# Editing a minibinder against a bacterial DUF3750 domain-containing protein

Target sequence: MVLIACAACASAPLPPEGELTEESRTLIRYTGNELQAIVSARWASSHLGDEWLVLAVWLSGGRTATTAIERNAVQVRGPDGTRYPLLSQEAYREAYPEVLTALRAVDFSYPPGRGFAGDRRPCGRWFLAGPWEGFAYDTIDVSPFQFCSGPLVFLVPGGVQPGPWVLEIDLEESTARIPFVLGDSDR

Starting binder sequence: MSLLDQFLKLVPEIERKLRRKYGDFTDEMLAVLAEKMYKLFQREAKEQGIDPSEDNEEFMEKLRKNFEENFKFFYEEEEKKEKEKQ

The predicted pose of the binder on its target:
């Protein structure tokens, strides 16, 4: 009796943290207490088989105060459950020529779709920086007044496969899990 | 010394490293490089809230490393422009 009760309490599932809205097949909105996110998988959807998985993201705070997001808290999980960490800046520098076209088509200064509620200013920090884009930061801060945006790039040995993927961002009180599906019928 | 004074000392060091690695540049190319370095310096100093009246060795070292990492892309872009003029 003692062992089972303690184990069940320790392993209780976390409650759902936020709401997901599919604004289009490749544009997902996540709204949670610590984080709001808008994620575009458009590039990844048209580049299956590439070893680079590229997402365009806009991150802002939830209804609470400033939320700090660490580079090491960002990963993507593939259809087979494999986790891929966000590229280091050094690895991104090497990948940059191969992903540049995807990034030039995106205006990171403006969140797509309905955007974020209220007037939120873009921040000047991001985890990955291209040439002359400034420094790469290991931590960014988002808030109800500010969003940060940029690419998230992951190395997927063997190539990006179709199926269900999940962007995971570990936060202080929650983990944001933002699903996206690659390989839709209308690609 | 001021942050700007530190930056202005860094610029000729960077230009000498470029010449050693990639050869001589035209005065026009050096002016473009200086402008890119200055804009990035201003942007990051503002973003990080760096006090402009004081030196900051840590910031300048990060800035120097960032400039050195950008050299290849600067060189490739300027070489492409020179070929288009010919």
């Amino acid at each position: 009796m003692v062992l089972i009760a303690c184990a069940a309490c320790a392993s209780a599932p976390l409650p759902p943290e936020g709401e997901l809205t599919e604004e289009s097949r490749t544009l997902i909105r996540y709204t949670g207490n610590e984080l709001q996110a808008i994620v575009s998988a458009r590039w990844a959807s048209s580049h299956l088989g590439d070893e680079w998985l590229v997402l365009a993201v806009w991150l802002s705070g939830g209804r609470t105060a400033t939320t700090a997001i660490e580079r090491n808290a960002v990963q993507v999980r593939g259809p087979d459950g494999t986790r891929y960490p966000l590229l280091s800046q050094e690895a991104y520098r090497e990948a940059y020529p191969e992903v540049l076209t995807a990034l030039r088509a995106v205006d990171f200064s403006y969140p797509p779709g309905r955007g974020f509620a209220g007037d939120r200013r873009p921040c000047g920090r991001w985890f990955l920086a291209g040439p002359w884009e400034g420094f790469a930061y290991d931590t960014i801060d988002v808030s109800p007044f500010q969003f940060c945006s940029g690419p998230l790039v992951f190395l997927v040995p063997g190539g990006v496969q179709p199926g269900p993927w999940v962007l995971e961002i570990d936060l202080e009180e929650s983990t944001a899990r933002i699903p996206f599906v690659l390989g839709d019928s209308d690609r | 010394m001021s942050l700007l004074d530190q930056f202005l000392k860094l610029v000729p060091e960077i230009e000498r490293k470029l010449r050693r690695k990639y050869g001589d540049f035209t005065d026009e190319m050096l002016a473009v490089l200086a402008e890119k370095m200055y804009k990035l310096f201003q942007r990051e100093a503002k973003e990080q809230g760096i006090d402009p009246s004081e030196d900051n060795e840590e910031f300048m070292e990060k800035l120097r490393k960032n400039f050195e990492e950008n050299f290849k892309f600067f060189y490739e872009e300027e070489e492409k422009k020179e070929k288009e003029k010919q």

The site on this DUF3750 domain-containing protein is mostly loop: Gly124, Arg125, Pro131 through Phe135, and Tyr137, joined by Arg93 from a helix. The 86-residue binder meets it with helices 2 and 3. Below, residues numbered above 86 are the target's, and all others are the binder's. Every binding verdict, like every structure, is computed rather than measured.

## Round 1

Is the variant with Lys36Leu and Asn70Ile worth pursuing for binding?

Result: No, it is predicted to bind far worse. In the starting design, both positions touch target Trp132, and Asn70 hydrogen-bonds to its backbone, which an isoleucine side chain cannot do. The variant cannot be placed reliably, so its contacts are unknown.

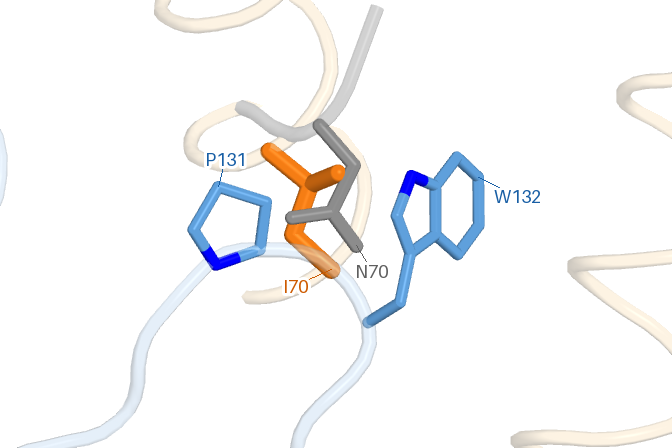
Asn70Ile beside Pro131 and Trp132, with the old side chain gray, the new one orange and target residues blue. Here and below, any dashes link polar atoms that lie close in one sampled model; a bond that most other predictions lack is treated as absent in the text.

## Round 2

Is Leu40Phe with Asn70Gly an upgrade over the running best?

Result: No, it is a large predicted downgrade. Leu40 on helix 2 lies against target Trp132 and Gly134. Phenylalanine adds bulk there, while glycine removes the hydrogen-bonding side chain at 70. No dependable pose emerges to show which matters more.

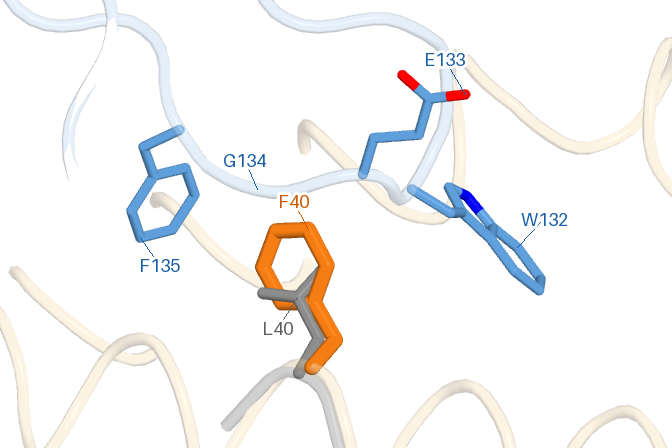
Leu40Phe with target residues Trp132 through Phe135.

## Round 3

What is the predicted binding consequence of Glu69Leu with Asn70Asp?

Result: None. On helix 3, Leu69 rests against target Arg93, which glutamate only grazes. Asp70 keeps the bond to the Trp132 backbone and adds a salt bridge to Arg93. These extra contacts bring no clear benefit, and the starting design remains the running best.

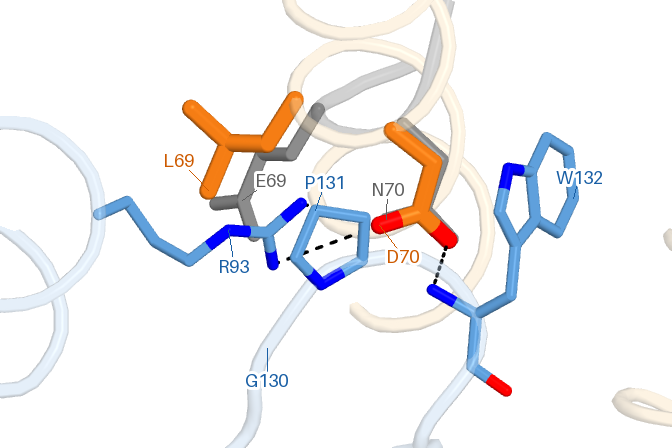
Asn70Asp and Glu69Leu with target Arg93, Pro131 and Trp132.

## Round 4

Is the variant with Glu47Lys, Gln48Asn and Ile50Leu worth pursuing?

Result: Yes, it is predicted to bind better. Position 47 on helix 2 trades its salt bridge with target Arg125 for backbone-mediated hydrogen bonds to Gly124 and Arg125, which may suit this loop better. The shorter Asn48 leaves Phe135 but still bonds to Tyr137, and loop position 50 makes no lasting contact either way. No edit is isolated, and all three carry forward.

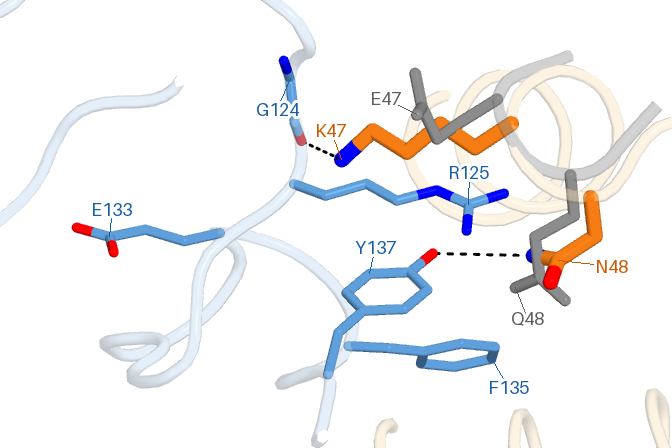
Glu47Lys and Gln48Asn with target Gly124, Arg125, Phe135 and Tyr137.

## Round 5

Are Leu33Ile, Lys36Leu and Asn48Asp an upgrade over the running best?

Result: No, they are a predicted downgrade. Ile33 loses contact with target Trp132, while Leu36 keeps it. Asp48 exchanges the Tyr137 hydrogen bond for a salt bridge with Arg125. Elsewhere, Glu44 loses its bond to the Phe135 backbone and Glu69 its bridge to Arg93, so the losses may outweigh the new charge pair.

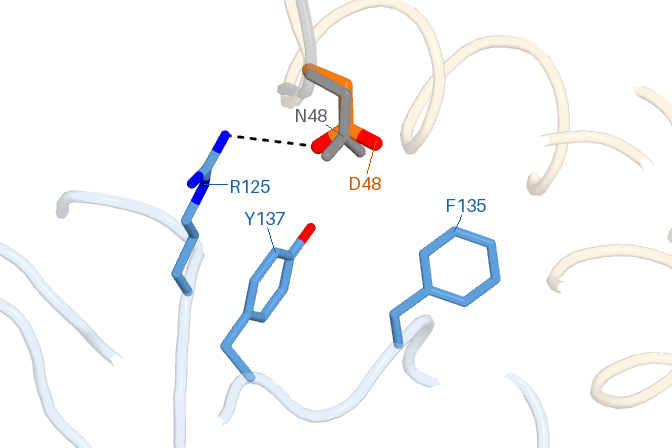
Asn48Asp with target Arg125, Phe135 and Tyr137.

## Round 6

Which word describes the predicted effect of Leu33Phe with Phe67Ile on binding?

Result: Improvement. Phe33 on helix 2 keeps leucine's contact with target Trp132, whereas Ile67 on helix 3 largely gives up phenylalanine's. Glu69 gains a backbone hydrogen bond with Arg93. An aromatic ring may meet the tryptophan more comfortably from 33 than from 67, though neither edit is tested alone. Both join the running best.

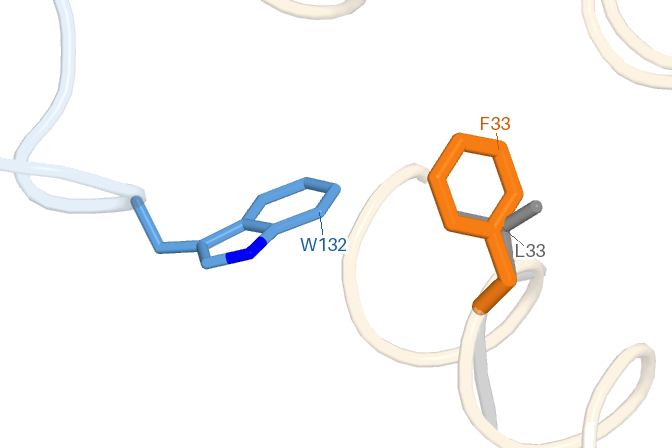
Leu33Phe beside target Trp132.

## Round 7

Is the variant with Lys36Arg, Leu40His and Leu63Phe worth pursuing?

Result: No, its predicted binding is far worse. Each position keeps its target partners: Trp132 for 36, Trp132 and Gly134 for 40, and Phe135 for 63. The contacts do not explain the drop, although a polar histidine or a bulkier phenylalanine could fit poorly in leucine's place.

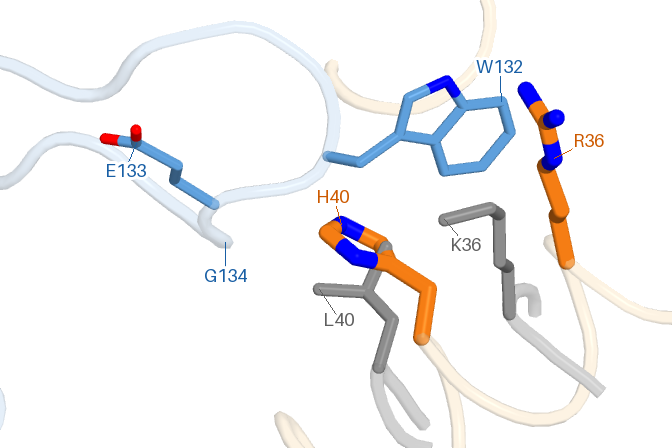
Leu40His and Lys36Arg with target Trp132, Glu133 and Gly134.

## Round 8

Is Leu40Phe with Phe73Tyr an upgrade over the running best?

Result: No, it is a steep downgrade in modelled binding. Phe40 reaches target Phe135 as well as Trp132 and Gly134, while Tyr73 keeps Pro131 but leaves Trp132. The hydrogen bonds from Asn66 to Gly134 and from Glu69 to Arg93 disappear, suggesting that the binder sits differently.

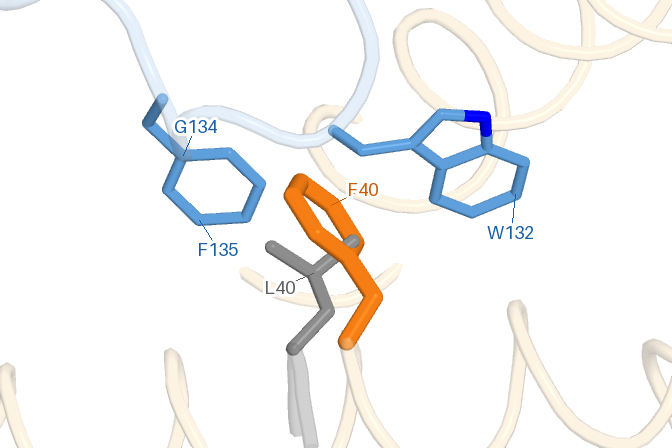
Leu40Phe with target Trp132, Gly134 and Phe135.

## Round 9

What do Lys36Val, Met37Ala and Glu69Asp mean for predicted binding?

Result: Decline, and a large one. Val36 still meets target Trp132, but Ala37 hardly reaches the ring that methionine lies against. Asp69 keeps the Arg93 salt bridge without the backbone hydrogen bond, and Asn70 loses its own bond to Arg93. Shorter side chains plausibly loosen both patches.

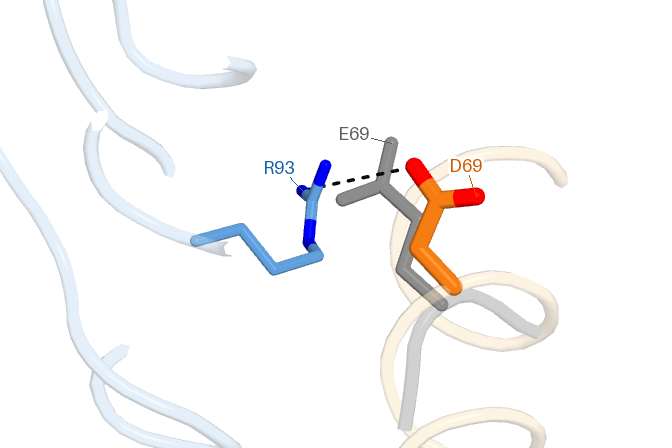
Glu69Asp beside target Arg93.

## Round 10

Is the variant with Asp5Glu and Leu40Phe worth pursuing?

Result: No, it is expected to bind far worse. Position 5 on helix 1 has no stable target contact before or after, making Phe40 the likelier cause. It again adds contact with Phe135 while the Asn66 and Glu69 hydrogen bonds vanish, as though the ring wedges the surfaces apart.

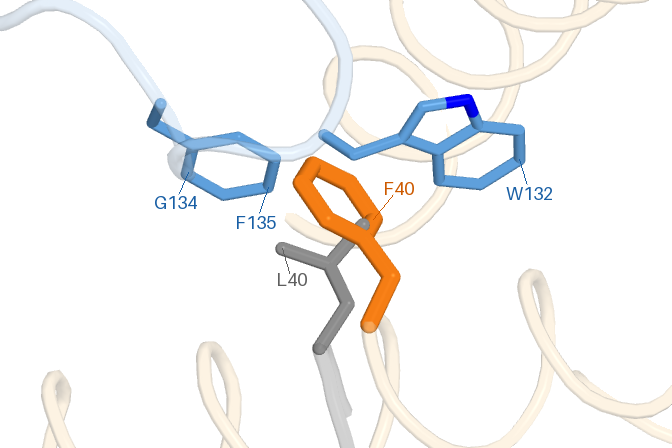
Leu40Phe alongside target Trp132, Gly134 and Phe135.

## Round 11

Are Leu40Lys, Asn48Val and Ile67Val an upgrade over the running best?

Result: No, they are a large computed downgrade. Lys40 bonds to the backbone of target Trp132 but leaves Gly134. Val48 cannot hydrogen-bond to Tyr137, and Val67 loses an already faint Trp132 contact. Bonds from Arg43 to Trp132 and Lys47 to Arg125 also go. Placing a charge at a hydrophobic contact may add to the cost.

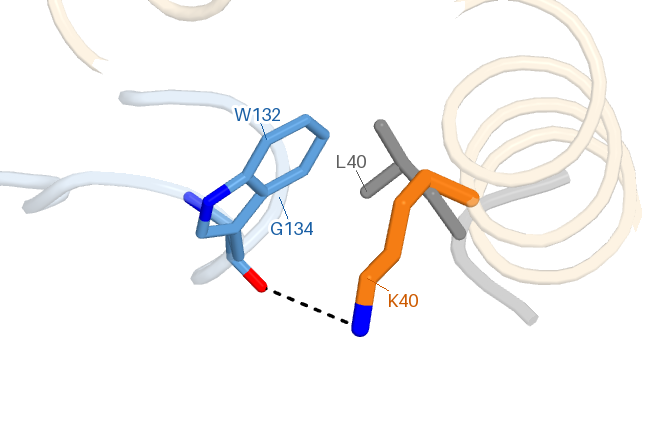
Leu40Lys with target Trp132 and Gly134.

## Round 12

Which word sums up the predicted binding consequence of Lys36Leu, Lys47Tyr and Lys62Ile?

Result: Decline. Leu36 and Ile62 preserve the contacts with target Trp132 and Phe135, respectively. Tyr47 touches Gly124 but lacks lysine's hydrogen bonds, and Arg43 and Glu44 lose theirs to the target backbone. A thinner polar network may be responsible, despite a new bond from Glu69 to Gln89.

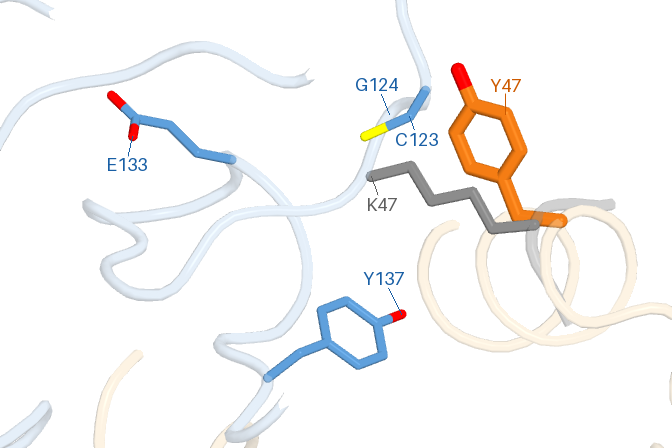
Lys47Tyr with target Cys123, Gly124, Glu133 and Tyr137.

## Round 13

Is the variant with Leu40Phe and Glu69Leu worth pursuing?

Result: No, it is predicted to bind worse. Leu69 retains the backbone hydrogen bond with target Arg93 but replaces the salt bridge with packing. Phe40 once more gains Phe135 as Asn66 loses its bond to Gly134, consistent with crowding, though the drop is smaller than in earlier Phe40 variants.

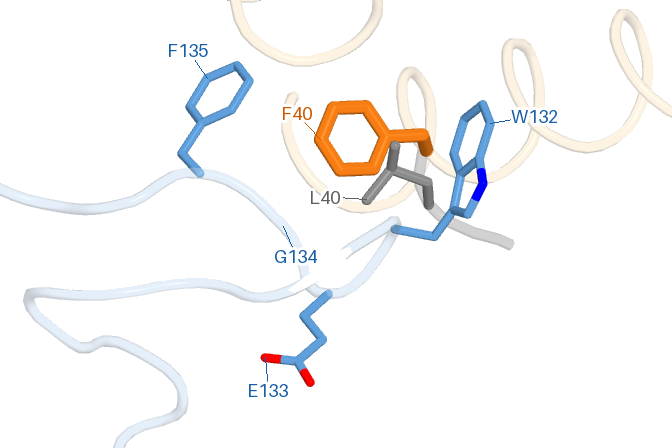
Leu40Phe beside target Trp132, Glu133, Gly134 and Phe135.

## Round 14

Are Phe33Val, Lys36Leu and Met37Phe an upgrade over the running best?

Result: No, predicted binding falls sharply. All three helix 2 positions touch target Trp132 beforehand. Leu36 and Phe37 still do, but the small Val33 does not. Losing the ring at 33 and replacing a flexible methionine may spoil the fit around the tryptophan.

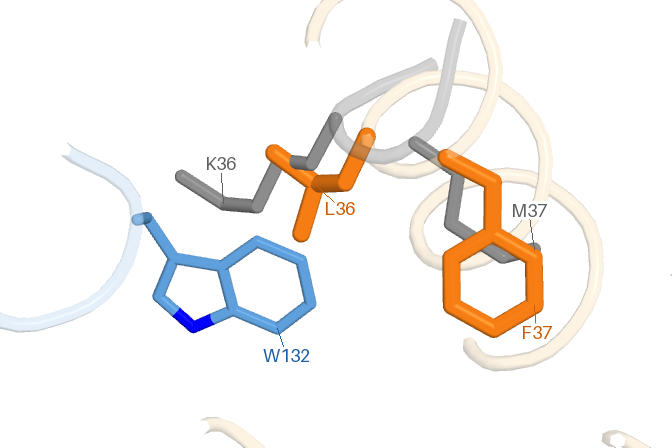
Lys36Leu and Met37Phe beside target Trp132.

## Round 15

What is the predicted binding consequence of Arg43Thr, Phe73Tyr and Phe74Leu?

Result: None. Thr43 drops the hydrogen bond to the backbone of target Trp132, and Leu74 loses a marginal contact with that residue. Tyr73 keeps Pro131 and exchanges Trp132 for Tyr96 and Pro97, while binder Phe71 picks up Trp132. Gains and losses may roughly cancel, and the running best stands.

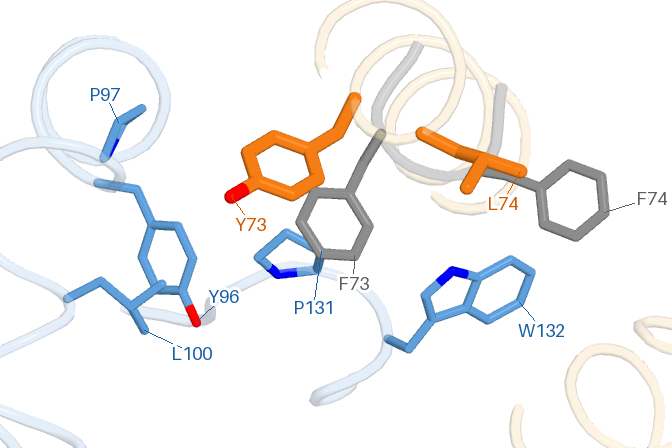
Phe73Tyr and Phe74Leu with target Tyr96, Pro97, Pro131 and Trp132.

## Round 16

Is the variant with Lys36Glu, Glu44Pro and Leu63Asn worth pursuing?

Result: No, it is predicted to bind far worse. In the running best, Lys36 touches target Trp132, Leu63 touches Phe135, and Glu44 bonds to Tyr137 and the Phe135 backbone. Proline cannot make those bonds and may kink helix 2, while asparagine makes a hydrophobic position polar. Without a trustworthy pose, the cause stays uncertain.

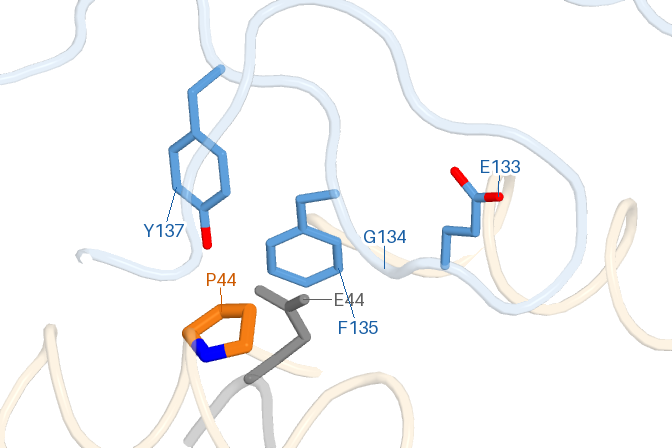
Glu44Pro, with the variant laid onto the earlier design's pose, beside target Glu133, Gly134, Phe135 and Tyr137.

## What this target wants from a binder

The best design overall carries Leu33Phe, Glu47Lys, Gln48Asn, Ile50Leu and Phe67Ile. It is predicted to bind better than the start, with a confidently modelled interface.

Final sequence: MSLLDQFLKLVPEIERKLRRKYGDFTDEMLAVFAEKMYKLFQREAKKNGLDPSEDNEEFMEKLRKNIEENFKFFYEEEEKKEKEKQ

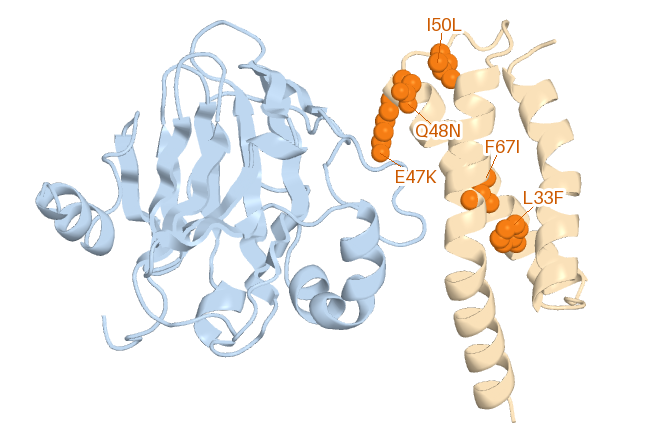
The final complex, with the target pale blue, the binder pale orange and side chains that differ from the start as orange spheres.

The predictions favor nonpolar packing around two target rings. Trp132 is met by Phe33, Met37, Leu40, Phe73 and the long side chain of Lys36, and Phe135 by Phe59, Lys62 and Leu63.

They also favor polar side chains that reach the target's loop backbone: Glu44 to Phe135, Lys47 to Gly124, Asn66 to Gly134 and Asn70 to Trp132. Glu44 and Asn48 bond to Tyr137, and Glu69 pairs with Arg93. Positions 43, 69, 73 and 74 tolerate change in some combinations, and 70 accepts aspartate alongside Leu69.

The predictions disfavor aromatic or charged replacements for Leu40, even when they add contacts. Variants that replace Lys36, shrink 33 or 37, or remove the hydrogen-bonding side chain at 44 or 70 also fare poorly, although each of these edits comes with others that may share the blame.